A binder for the HPr family phosphocarrier protein of Enterobacteriaceae must recognize a chemically mixed site. An exposed strand presents backbone groups among greasy and polar side chains, with loops and a charged helix alongside. The problem is to cover the nonpolar surface while giving any buried polar group a partner.

The target sequence is: MPTQISYTQDIILPNEHGLHARPATALVKLIKTFTSEIMISNLNGSGDNVNGRSMMKVVALGVKKGHCMRFTATGEDAQQAIETIAKEIENGLGE

The starting antibody Fv, with heavy and light variable domains, is: VH: EVQLQQSGAELVKPGASVKLSCTASGFDTDVRFMHWVKQRPEQGLEWIGRILLEGGDIKYDPKFQGKATITADTSSNSAYLQLSSLTSEDTAVYYCSRTGITLYLKYWGQGTLVTVSA VL: DIQMTQSPSSLSASLGGKVTITCKASQDVHYNLAWYQHKPGKGPRLLIHYASKLQPGIPSRFSGSGSGRDYSFSISNLEPEDIATYYCLQYYYGYTFGGGTKLEIK

Numbering is sequential along each chain, not by an antibody convention. All structures and outcomes here are computed rather than measured, and real binding may differ. Each mutant is made from, and compared with, the reference, meaning the best design so far.

## Light 31, valine

Changing light tyrosine 31 to valine is expected to weaken the complex. In CDR-L1, the tyrosine ring rests against target Tyr7, whereas valine makes no lasting contact, presumably being too short to reach. The starting design remains the reference.

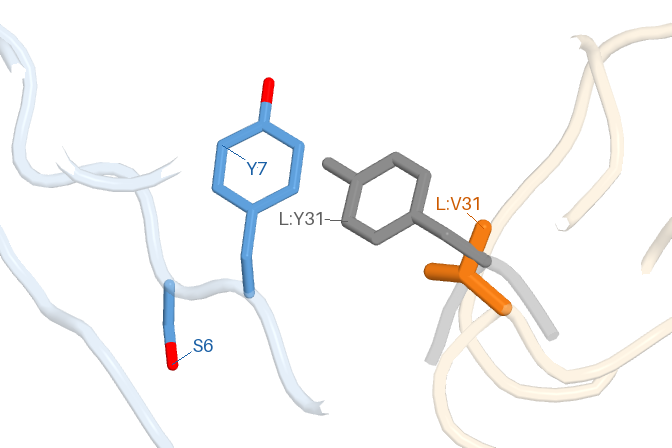
Light tyrosine 31 to valine near target Ser6 and Tyr7, with the old side chain gray, the new one orange and target residues blue. Only one of the repeated predictions is pictured each time, with dashes for its possible hydrogen bonds; only those that persist from model to model count as bonds in the text.

## Heavy 101, leucine

Modelling heavy isoleucine 101 to leucine suggests better binding. Both residues hold CDR-H3 to target Ile12 by a hydrogen bond between backbones, and both lie against Ile12 and Glu90. Leucine gives up target Ile11 and Ile89 but reaches Pro14, which heavy Val31 releases. Its more distant branch point may fit better, although this exchange of contacts does not itself explain the gain. The mutant becomes the reference.

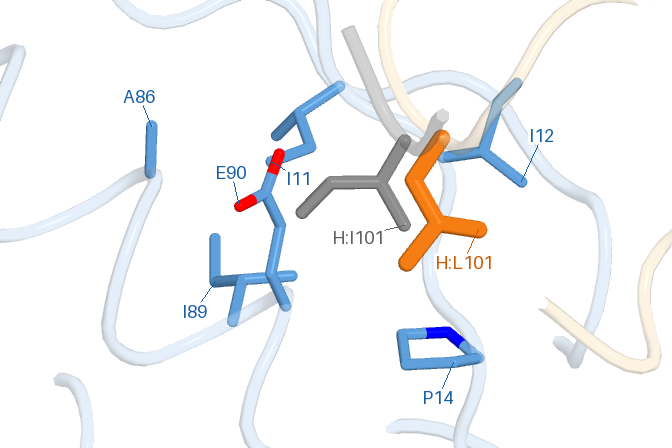
Heavy isoleucine 101 to leucine among target Ile11, Ile12, Pro14, Ile89 and Glu90.

## Light 31, phenylalanine

Light tyrosine 31 to phenylalanine is predicted to enhance affinity. The ring keeps target Tyr7 and now also meets Ile5. Together with the valine result, this suggests a position that needs reach and nonpolar surface, but no hydroxyl. The substitution is carried forward.

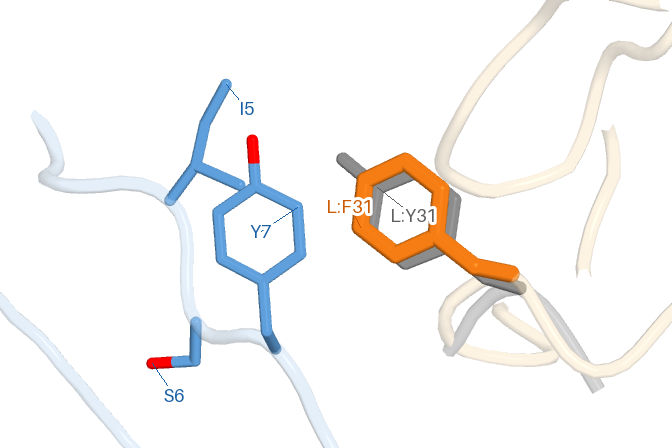
Light tyrosine 31 to phenylalanine beside target Ile5, Ser6 and Tyr7.

## Heavy 32, alanine

Heavy arginine 32 to alanine is expected to leave the complex about as stable. Neither side chain at this CDR-H1 position engages the target steadily. Contacts shift elsewhere, including a new salt bridge from heavy Glu54 to target Lys65, without clear net benefit. Arginine stays.

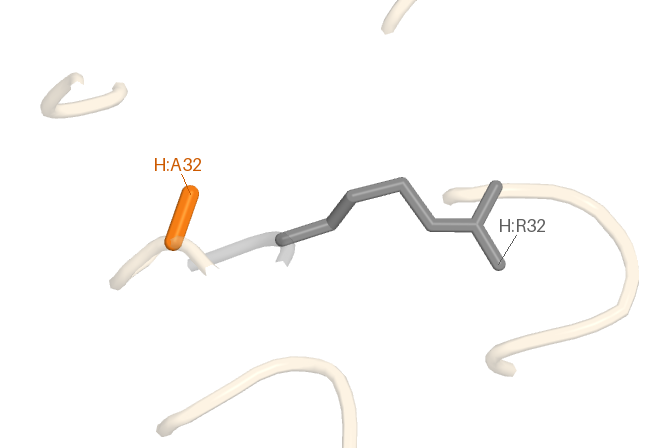
Heavy arginine 32 to alanine, with no target residue near enough to draw.

## Heavy 54 and 102, light 30

Modelling heavy glutamate 54 to leucine, heavy threonine 102 to arginine and light histidine 30 to tyrosine together suggests better binding. In CDR-H2, heavy Leu54 leans on target Lys65, where glutamate had no stable contact. Heavy Thr102 only grazed the target, but arginine forms salt bridges to Glu83 and Glu90 on the helix. Light Tyr30 extends the histidine's contact with target Thr8 to Ser6. The gain belongs to the set, and all three enter the reference.

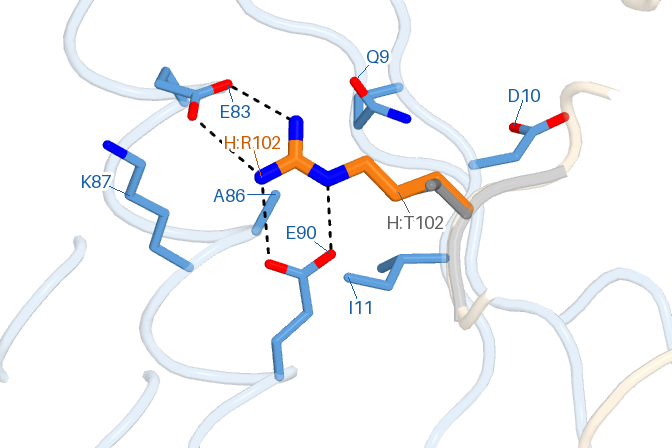
Heavy threonine 102 to arginine near target Gln9, Glu83 and Glu90.

## Heavy 101, light 30 and 50

The combination of heavy leucine 101 to phenylalanine, light tyrosine 30 to phenylalanine and light tyrosine 50 to proline is predicted to lower affinity sharply. Heavy Phe101 keeps the backbone hydrogen bond but no longer packs against target Ile12, and light Phe30 merely brushes Ser6 and Thr8. In CDR-L2, light Pro50 meets target Tyr7 and Gln9 but loses the hydrogen bond to the Thr8 backbone. Heavy Arg102 also loses its bridge to target Glu90. No single cause can be assigned, and the reference stands.

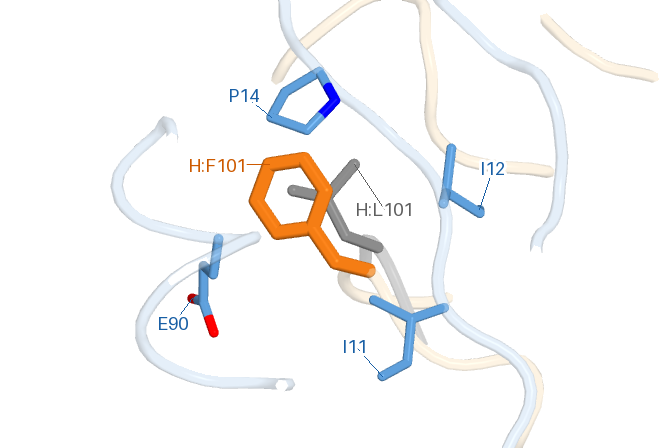
Heavy leucine 101 to phenylalanine among target Ile11, Ile12, Pro14 and Glu90.

## Heavy 100, light 31 and 50

Heavy glycine 100 to arginine, light phenylalanine 31 to tyrosine and light tyrosine 50 to arginine are together expected to weaken the complex greatly. The mutant cannot be placed reliably on the target, so its contacts are unknown. Heavy Gly100 sits just at the edge of target Ile12, where arginine might crowd the loop, and light Arg50 replaces a ring lying on Thr8. Neither is tested alone, and all three substitutions are dropped.

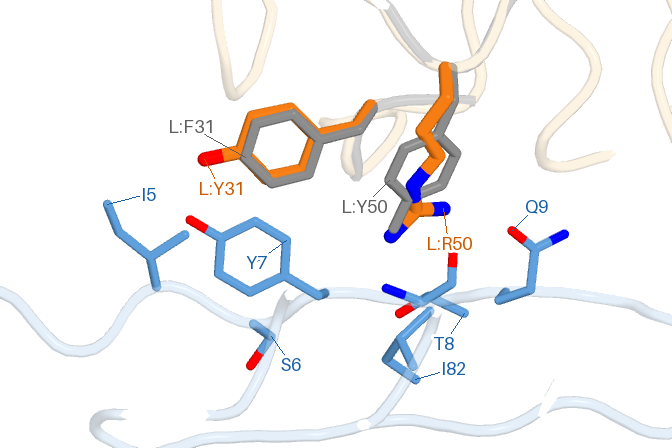
Light tyrosine 50 to arginine and light phenylalanine 31 to tyrosine, overlaid on the reference pose near target Ile5, Tyr7, Thr8 and Gln9.

## Heavy 102, histidine

Modelling heavy arginine 102 to histidine suggests poorer binding. The salt bridges to target Glu83 and Glu90 give way to a hydrogen bond with Glu90. Histidine is shorter and mostly uncharged at neutral pH, so arginine's length and charge probably both matter. Arginine is retained.

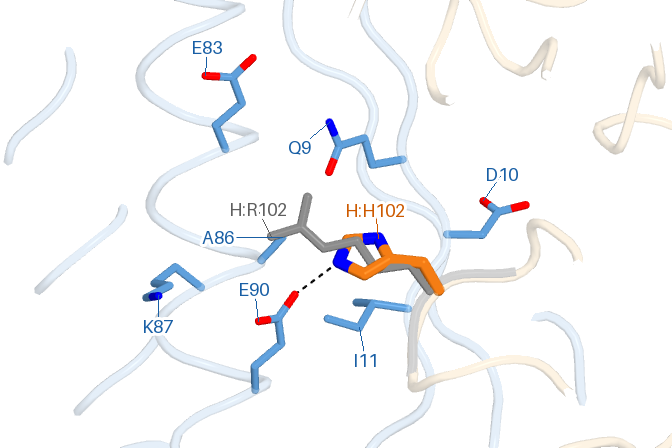
Heavy arginine 102 to histidine near target Glu83 and Glu90.

## Heavy 101, light 91 and 92

A mutant combining heavy leucine 101 to tyrosine, light tyrosine 91 to lysine and light tyrosine 92 to aspartate is predicted to have much lower affinity. Heavy Tyr101 preserves the leucine's contacts. In CDR-L3, light Lys91 loses a faint contact with target Asp10. Light Asp92 keeps only its backbone hydrogen bond to target Arg70, surrendering a side-chain bond and the packing on Thr8 and Arg70. Light Tyr30 also leaves target Thr8, and light Lys53 parts from Glu83. The losses point toward the light chain without isolating a cause. The reference is unchanged.

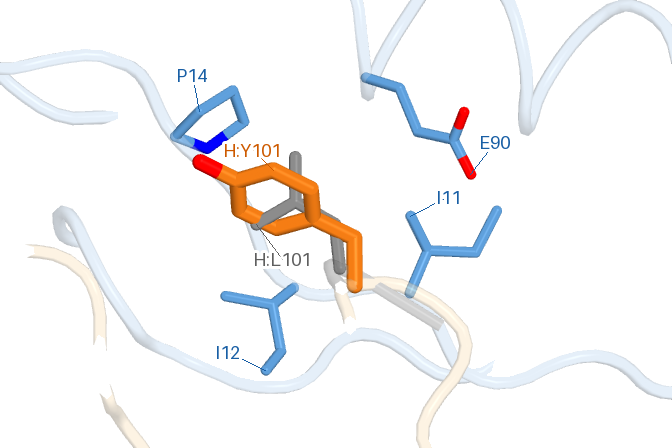
Heavy leucine 101 to tyrosine beside target Ile12, Pro14 and Glu90.

## Heavy 102, proline

Heavy arginine 102 to proline is expected to weaken the complex severely. No trustworthy bound arrangement emerges. Proline removes the charge that paired with target Glu83 and Glu90, and its ring may distort the backbone beside heavy Leu101. It is not adopted.

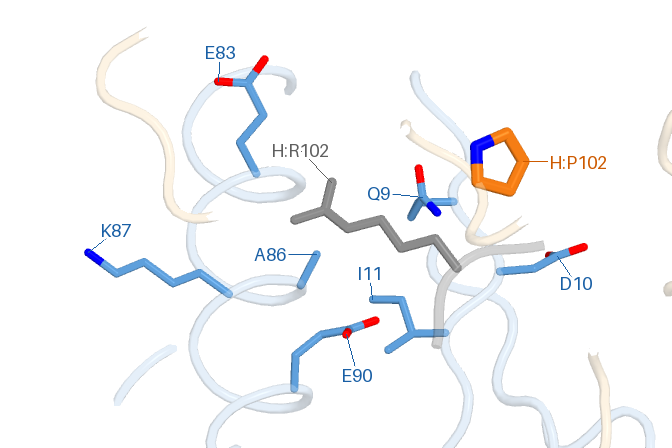
Heavy arginine 102 to proline, shown with target Gln9, Glu83 and Glu90.

## Heavy 101, aspartate

Modelling heavy leucine 101 to aspartate suggests far poorer binding. The backbone hydrogen bond to target Ile12 disappears, as does packing on Ile12 and Pro14, and the new carboxylate sits close to Glu90. Heavy Arg102 also loses its bridge to target Glu83. Repulsion and lost nonpolar contact probably act together, and leucine stays.

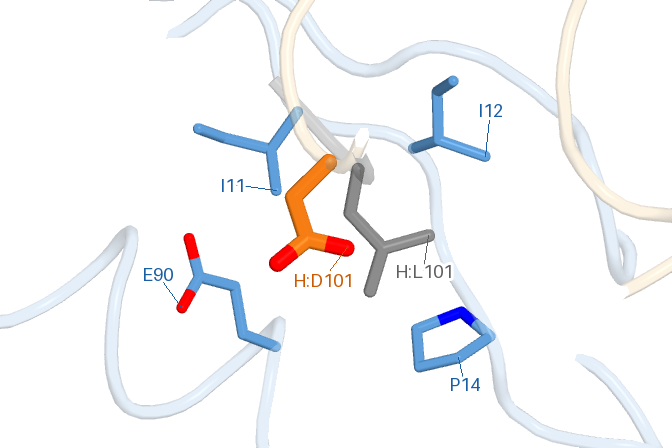
Heavy leucine 101 to aspartate near target Ile12, Pro14 and Glu90.

## Light 53, leucine

Light lysine 53 to leucine is predicted to roughly preserve affinity. The salt bridge from CDR-L2 to target Glu83 dwindles to a glancing contact. It may be worth little because heavy Arg102 already pairs with that glutamate. The reference keeps lysine.

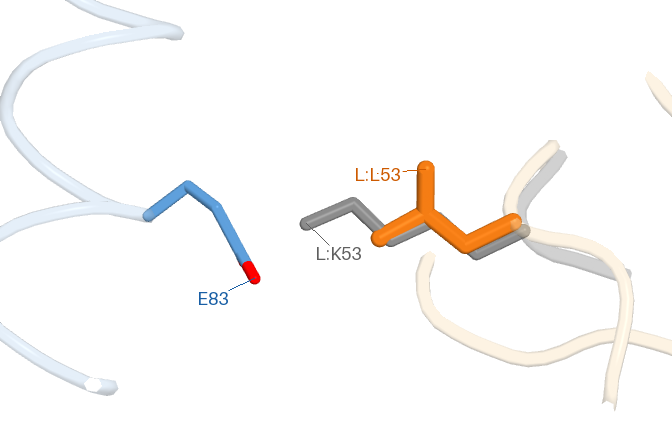
Light lysine 53 to leucine beside target Glu83.

## Heavy 33, aspartate

Heavy phenylalanine 33 to aspartate is expected to weaken the complex. The CDR-H1 ring covers target Ile12, while aspartate finds no steady partner, and heavy Val31 slips off Lys65. A small charged group is probably a poor cover for an aliphatic side chain. Phenylalanine remains.

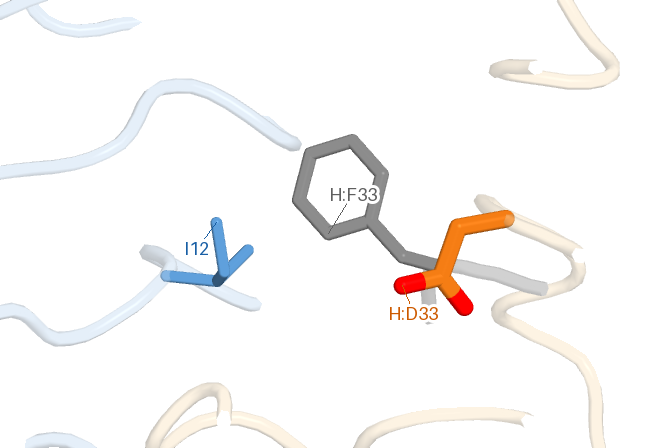
Heavy phenylalanine 33 to aspartate beside target Ile12.

## Light 50, phenylalanine

Modelling light tyrosine 50 to phenylalanine suggests essentially unchanged binding. The hydrogen bond to the target Thr8 backbone is lost, and the ring packs on Tyr7 instead of Thr8. The hydroxyl thus seems dispensable when a ring remains. The reference keeps tyrosine.

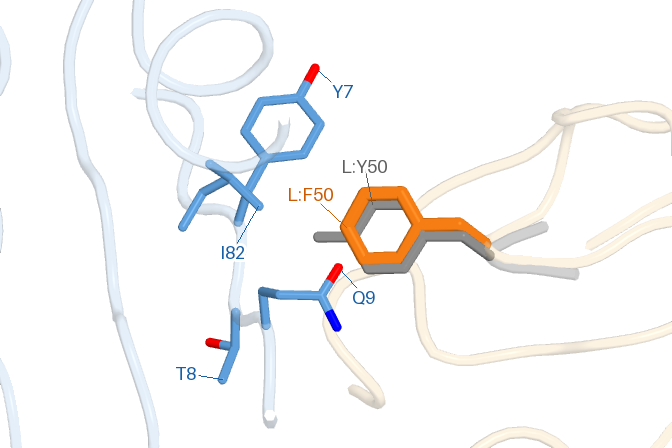
Light tyrosine 50 to phenylalanine near target Tyr7, Thr8 and Gln9.

## Light 32, tyrosine

Light asparagine 32 to tyrosine is predicted to lower affinity substantially. Asparagine hydrogen-bonds to the target Thr8 backbone, whereas tyrosine lies along Thr8, Gln9 and Asp10 and bonds to the latter two. However, light Tyr30 and Tyr92 both lose target Thr8, and Tyr92 loses its backbone bond to Arg70. The larger ring apparently gains contacts by displacing its neighbors. Asparagine stays.

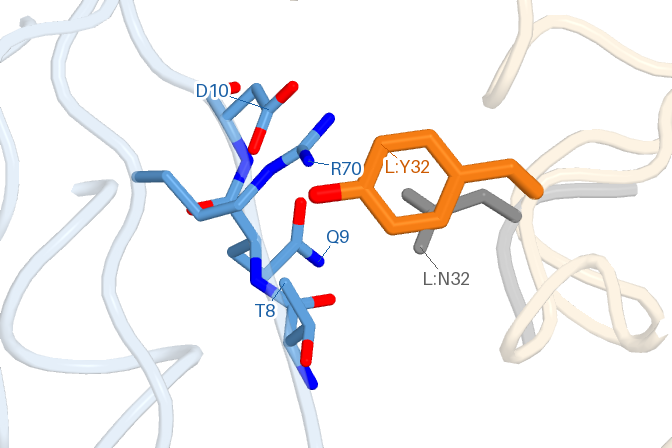
Light asparagine 32 to tyrosine near target Thr8, Gln9, Asp10 and Arg70.

## What the site asks of a binder

The best design carries heavy Leu54, Leu101 and Arg102 with light Tyr30 and Phe31. It is predicted to bind far better than the start, through a confidently modelled interface.

Its sequence is: VH: EVQLQQSGAELVKPGASVKLSCTASGFDTDVRFMHWVKQRPEQGLEWIGRILLLGGDIKYDPKFQGKATITADTSSNSAYLQLSSLTSEDTAVYYCSRTGLRLYLKYWGQGTLVTVSA VL: DIQMTQSPSSLSASLGGKVTITCKASQDVYFNLAWYQHKPGKGPRLLIHYASKLQPGIPSRFSGSGSGRDYSFSISNLEPEDIATYYCLQYYYGYTFGGGTKLEIK

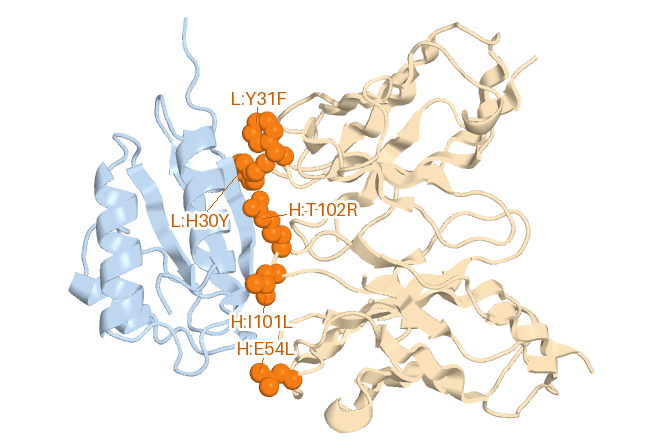
The final complex, with the target pale blue, the binder pale orange and side chains that differ from the start as orange spheres.

The predictions favor nonpolar cover around target Ile12, supplied by heavy Phe33, Leu101 and the unvaried Leu103, with the backbone of heavy 101 hydrogen-bonded to the strand. At heavy 102 they favor a long positive side chain spanning target Glu83 and Glu90. On the light chain, they favor phenylalanine at 31 against target Ile5 and Tyr7, and a compact asparagine at 32, which leaves room for Tyr30 and Tyr92 around target Thr8.

Heavy 32, the charge at light 53 and the hydroxyl at light 50 appear more forgiving. The predictions disfavor aspartate at heavy 33 or 101, histidine or proline at heavy 102, a short side chain at light 31 and a bulky ring at light 32.